# Minibinder substitutions against Csm2

The target is the CRISPR system Cms protein Csm2 from Bacillota.

Target sequence: MGYDARNNRSWGNGGQGRRQGYTTEAEPQIEISLAKHYCNKGQMLLPNGTADVYAGKFRNITNHQLRKILDQIKNFKSQSGKENFEKVRSQLFFLLPMAAYNAGRDRNLKPLYDFLHRHINEKSICEKQDLDVLDELFTSIIAYHAYNKVKG

Starting binder: MSELERELKQALNALKIRMTGLQAVIKELKEENSSSKTTEKDYQKLKDEYDEIAEMEKEEIKRQNQ

The two are predicted to dock like this:
Amino acid sequence: MGYDARNNRSWGNGGQGRRQGYTTEAEPQIEISLAKHYCNKGQMLLPNGTADVYAGKFRNITNHQLRKILDQIKNFKSQSGKENFEKVRSQLFFLLPMAAYNAGRDRNLKPLYDFLHRHINEKSICEKQDLDVLDELFTSIIAYHAYNKVKG
Amino acid sequence: MSELERELKQALNALKIRMTGLQAVIKELKEENSSSKTTEKDYQKLKDEYDEIAEMEKEEIKRQNQ
Repeated sequence: MGYDARNNRSWGNGGQGRRQGYTTEAEPQIEISLAKHYCNKGQMLLPNGTADVYAGKFRNITNHQLRKILDQIKNFKSQSGKENFEKVRSQLFFLLPMAAYNAGRDRNLKPLYDFLHRHINEKSICEKQDLDVLDELFTSIIAYHAYNKVKG
Repeated sequence: MSELERELKQALNALKIRMTGLQAVIKELKEENSSSKTTEKDYQKLKDEYDEIAEMEKEEIKRQNQ
């Protein structure tokens, strides 16, 4: 009976459907710019907000692994400019196949792939402001993640 | 306490938690002999915001006591 565990359709319901480090039930992608999606900074950044929740989902991912992703986000953000934004965005999209590959080799990385898949697409990353939001969110995830390790 | 004071206290608490987390990241980077410069910049942004909101909280407490 129980709760909807029939194919682990949400990542919060567990990675039981992940036979090879990926899920066939990917979380819904965010289909509006991240700046609009995360207009409520309190909901994003306060305790029990979006960043804190993802930090909990990443509990089995090392700080080093998370920082590698953040460094890439910051690098893409620094390369962005009006004339080359679409090129930077296309390069940012290569994080997805790399994250999928890493999650196939280490199932602990599946929540990170799911996060990136949900947040990075042509509709969510429309301009540099969306990269700023991605940077702020991921930096905050890392902050809560590291805090949880020190207090835990 | 006023609604505004309560919101300011929540924001300060969240900033303190995130600053503590970033300090742990900075410590780990230094132990690896890796640059912590980018994370220190992120930390300083949070500290500046913390100081600004802390001043707002002090002014609100003063207003309530008048």

All structures and outcomes here are computed predictions, with nothing measured in a lab.

## The two helices and their connecting loop

Step 1 combines G21L, L22Q and D42I, and is predicted to be strongly affinity-reducing. In the starting binder, G21 skims target A143, A146 and Y147, L22 rests on T139 and A143, and D42 forms a salt bridge with target K74. The variant cannot be placed reliably. Crowding, added polarity and the lost charge are all plausible causes.

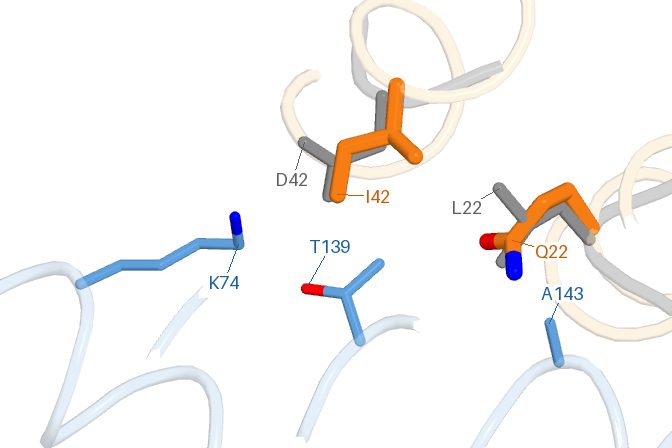
D42I and L22Q overlaid on the earlier pose, with old side chains gray, new ones orange, and target K74, T139 and A143 blue. The close-ups each come from a single predicted structure, whose polar contacts are dashed; the text goes by what most predictions agree on, which may be fewer bonds.

In step 2, the N33G, K41R, M56E variant is a stronger predicted binder than the parent, the best design so far. Binder position 33 is in the loop, and 41 and 56 are in helix 2. None touches the target consistently before or after, so contacts don't explain the gain. This becomes the parent.

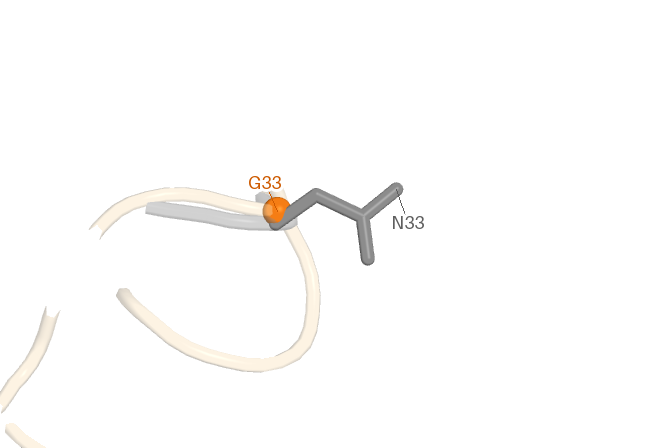
N33G, with no target residue near enough to draw.

Step 3 tries E28W: modelled binding deteriorates sharply. Binder E28, in helix 1, lies against target N63, and with tryptophan the pose becomes uncertain. A bulky ring probably suits this polar spot poorly.

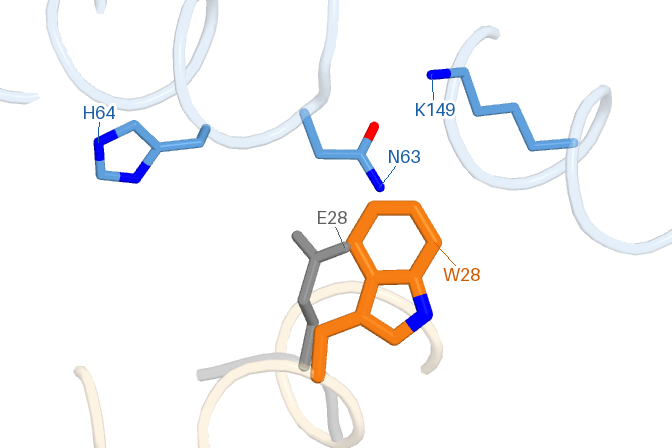
E28W overlaid on the earlier pose, with target N63, H64 and K149.

Step 4 pairs R18N with D42F, and its computed binding is judged far worse. Binder R18 lies across target L45, A143 and Y144 and hydrogen-bonds to S140. Asparagine has much less reach, while phenylalanine cannot keep D42's salt bridge to target K74. Either could explain why no dependable complex emerges.

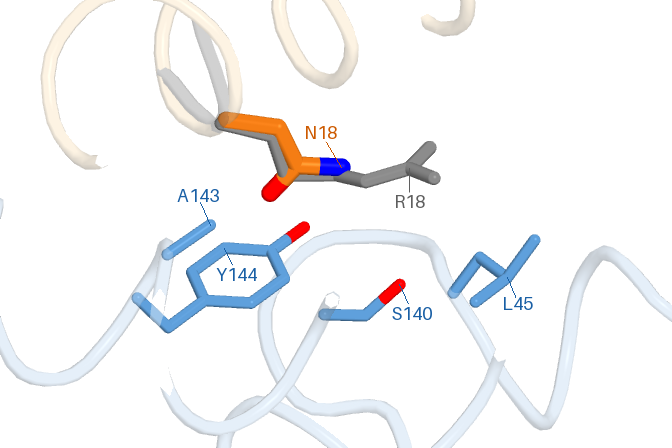
R18N overlaid on the earlier pose, with target L45, S140, A143 and Y144.

Step 5, with A11I, T20S and L22N, is classed as heavily affinity-reducing in the prediction. Along helix 1, A11 grazes target L46, T20 meets Y147 and L22 covers A143. The variant's placement is unresolved, perhaps because serine and asparagine offer less nonpolar surface or because isoleucine needs more room.

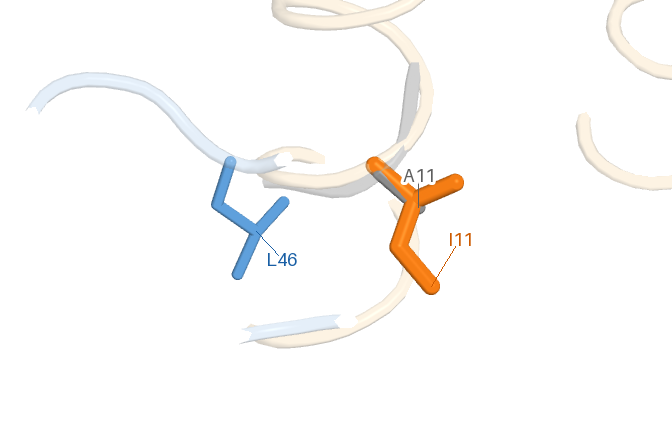
A11I overlaid on the earlier pose, with target L46.

The L22V, A24V, D42E variant of step 6 is expected to bind far more weakly than the parent. Valine shortens the side chain facing target A143 and enlarges binder A24, which brushes target A146 and V150. Glutamate keeps the charge facing target K74 but extends it. These modest changes together leave no trustworthy pose, suggesting that shape matters alongside chemical class.

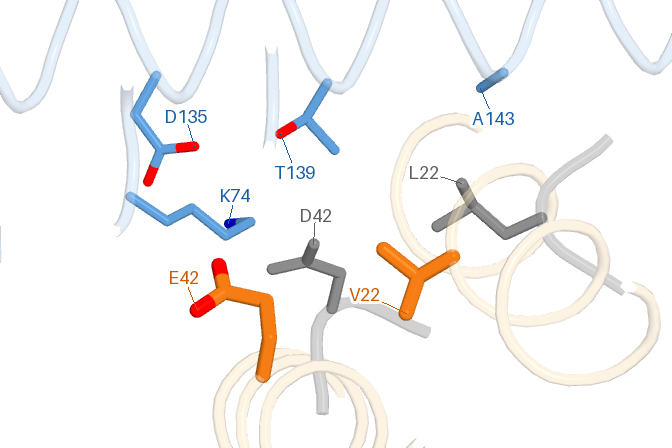
D42E and L22V, with target K74, D135, T139 and A143.

Step 7 introduces R18K, G21P and T39D: predicted binding falls steeply. Lysine replaces the arginine bonded to target S140, proline enters helix 1 opposite target A143, and binder T39 has no regular contact to lose. The docking becomes unreliable. Proline is a natural suspect because it disrupts helices, but it isn't tested alone.

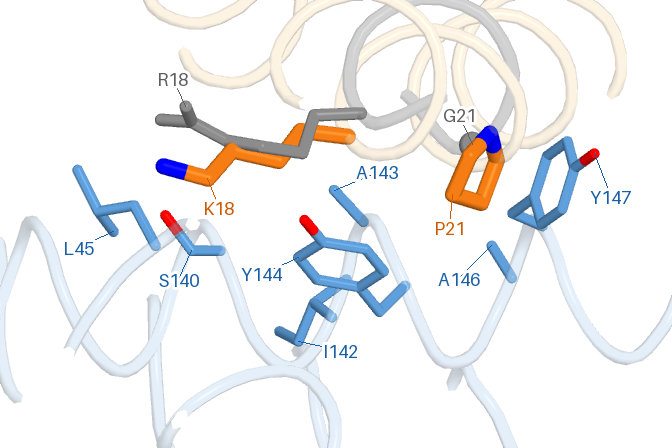
R18K and G21P overlaid on the earlier pose, with target residues including S140, A143, Y144 and Y147.

## Around target R67 and K74

Step 8 brings K16R and L29E, and modelled binding is judged better. Binder position 16 makes no persistent contact as either residue. L29 only grazes target R67 in the parent, whereas E29 lies against it and forms a salt bridge. That charge pair is the likelier explanation, although the substitutions aren't separated. Both carry forward.

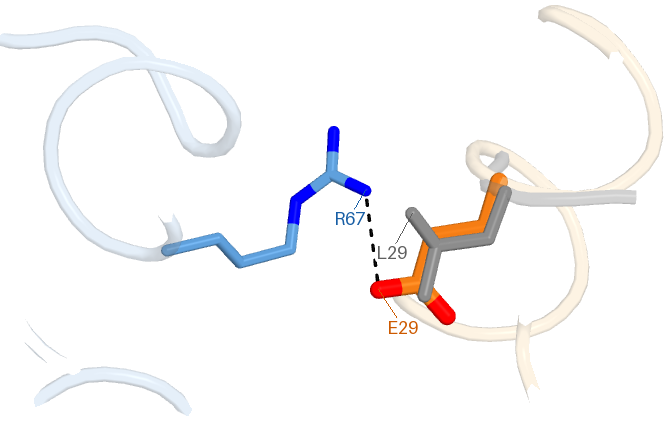
L29E, with target R67.

Step 9, L22Y with E29K, is predicted to reduce affinity severely. Tyrosine puts a large ring where leucine meets target A143, and lysine replaces the salt bridge to target R67 with a potential repulsion. Either may account for the lack of a settled pose.

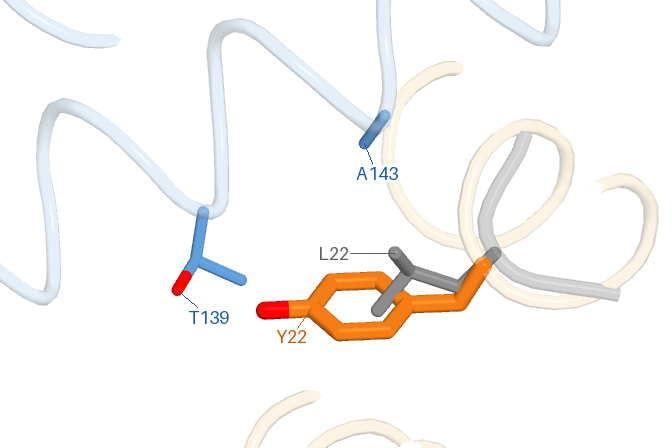
L22Y overlaid on the earlier pose, with target T139 and A143.

In step 10, the E29R, D42Q variant is a much weaker predicted binder. The parent's two acids pair with target R67 and K74, respectively. One turns positive and the other neutral, and no credible complex results, consistent with this basic patch needing acidic partners.

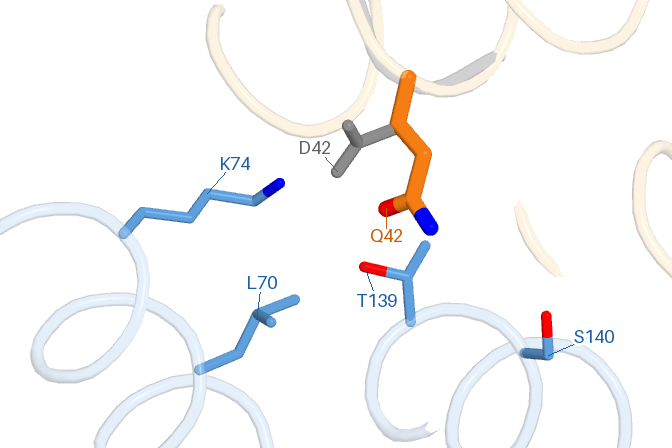
D42Q overlaid on the earlier pose, with target L70, K74, T139 and S140.

## Helix 1 and the surface around target A143 and Y147

Step 11 tests A14W and I17F: computed binding worsens greatly. Binder A14 nestles against target L46 and P47, and I17 against Y144 and Y147. The aromatic variant has no well-defined placement, possibly because these contacts leave little space for rings.

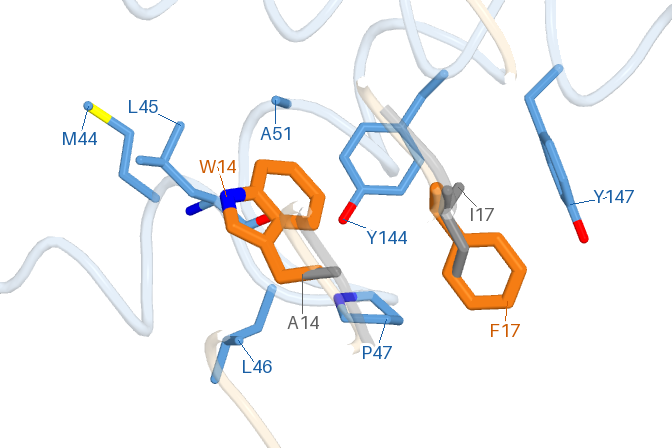
A14W and I17F overlaid on the earlier pose, with target residues including L46, P47, Y144 and Y147.

Step 12 combines L22K, E29K and E32M, and its predicted binding is judged far poorer. A charge replaces the leucine on target A143, and both E29 and E32 lose the acidic groups that pair with target R67. The pose is again indeterminate, and the blame can't be divided.

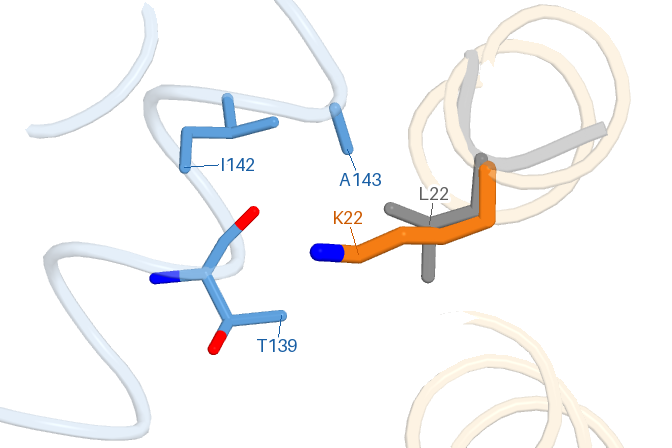
L22K overlaid on the earlier pose, with target T139, I142 and A143.

Step 13, I17M with T39S, comes out as strongly affinity-reducing in the model, with no reliable pose. Binder T39 has no lasting contact in the parent, so suspicion leans toward I17M. Flexible methionine may fit target Y144 and Y147 less well than branched isoleucine.

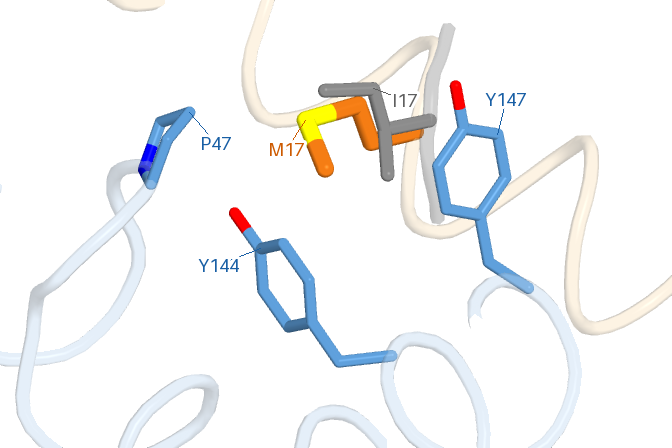
I17M overlaid on the earlier pose, with target P47, Y144 and Y147.

The G21N variant of step 14 is expected to be a far weaker binder. This substitution alone leaves the complex unresolved. Glycine only skims target A143, A146 and Y147, but its missing side chain probably lets the helix approach closely. That would also fit the results with leucine and proline.

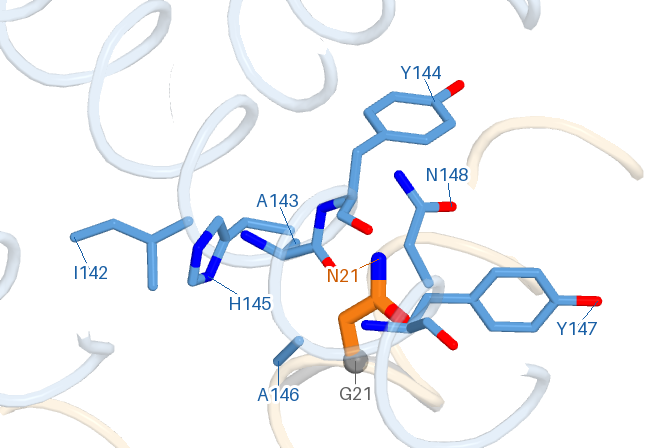
G21N overlaid on the earlier pose, with target residues including A143, A146 and Y147.

Step 15 makes R18D, A24E and E28H: modelled binding drops drastically. Acids arrive beside nonpolar surfaces, at target A143 and Y144 for binder position 18 and at A146 and V150 for position 24. The parent's hydrogen bond from E28 to target N63 is also at risk. Without a dependable pose, these effects can't be distinguished.

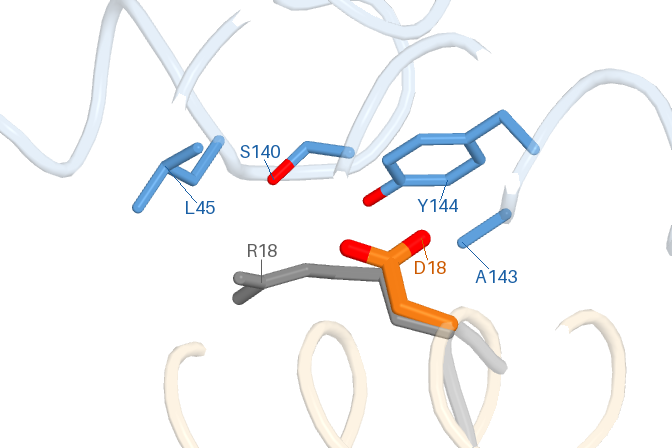
R18D overlaid on the earlier pose, with target L45, S140, A143 and Y144.

Step 16 is R18M alone, and its predicted binding is judged better. Methionine gives up arginine's hydrogen bond to target S140 and its contact with L45, but rests against S140, A143 and Y144. Elsewhere, binder E49 gains a salt bridge to target K41. The hydrogen bond is therefore dispensable, and a long, uncharged side chain seems to suit this largely nonpolar patch. R18M is kept.

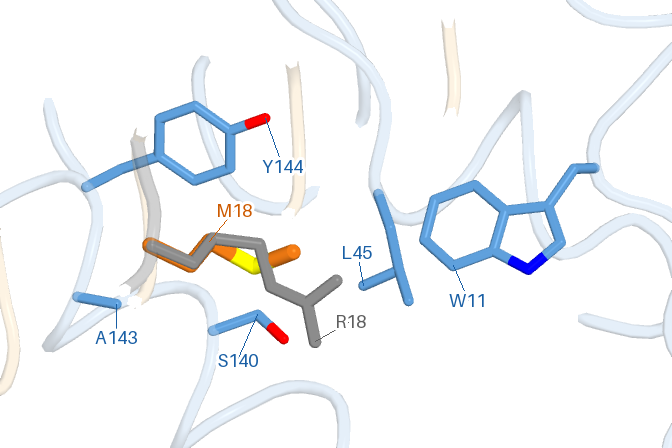
R18M, with the old binder overlaid on the new pose, near target W11, L45, S140, A143 and Y144.

## The whole interface

The best design comes from step 16 and carries K16R, R18M, L29E, N33G, K41R and M56E. It has a confidently modelled interface and is predicted to bind far better than the starting design.

Final binder: MSELERELKQALNALRIMMTGLQAVIKEEKEEGSSSKTTERDYQKLKDEYDEIAEEEKEEIKRQNQ

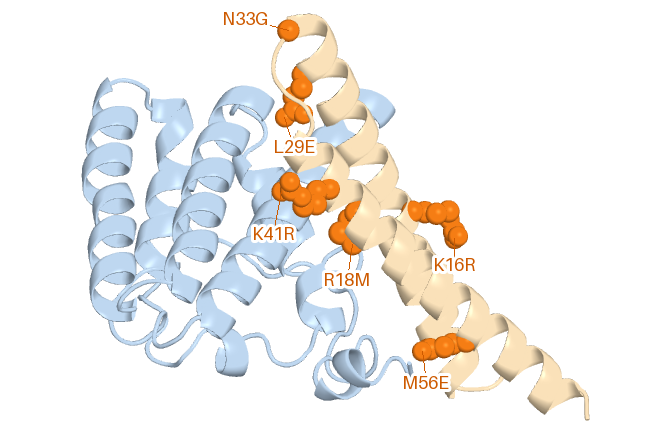
The final complex, with the target pale blue, the binder pale orange and the changed side chains as orange spheres.

The predictions favor a close-fitting, mostly nonpolar face on helix 1. That means binder A14 against target L46, I17 and T20 against Y147, M18 across S140, A143 and Y144, and L22 on A143, with glycine retained at 21. Target W11 is also contacted, by binder A11, L15, E49 and I53, although no step isolates their contributions.

Toward the target's polar and basic residues, the predictions favor acids. Binder E28 hydrogen-bonds to N63, E29 pairs with R67, D42 bridges R67 and K74, and E49 pairs with K41.

The clearest substitutions to avoid are G21N and E28W, each predicted to be very damaging alone. Evidence from combined substitutions also argues against aromatic rings at binder positions 14, 17 and 22, positive charge at 29, and replacing I17, L22 or D42 even with close relatives.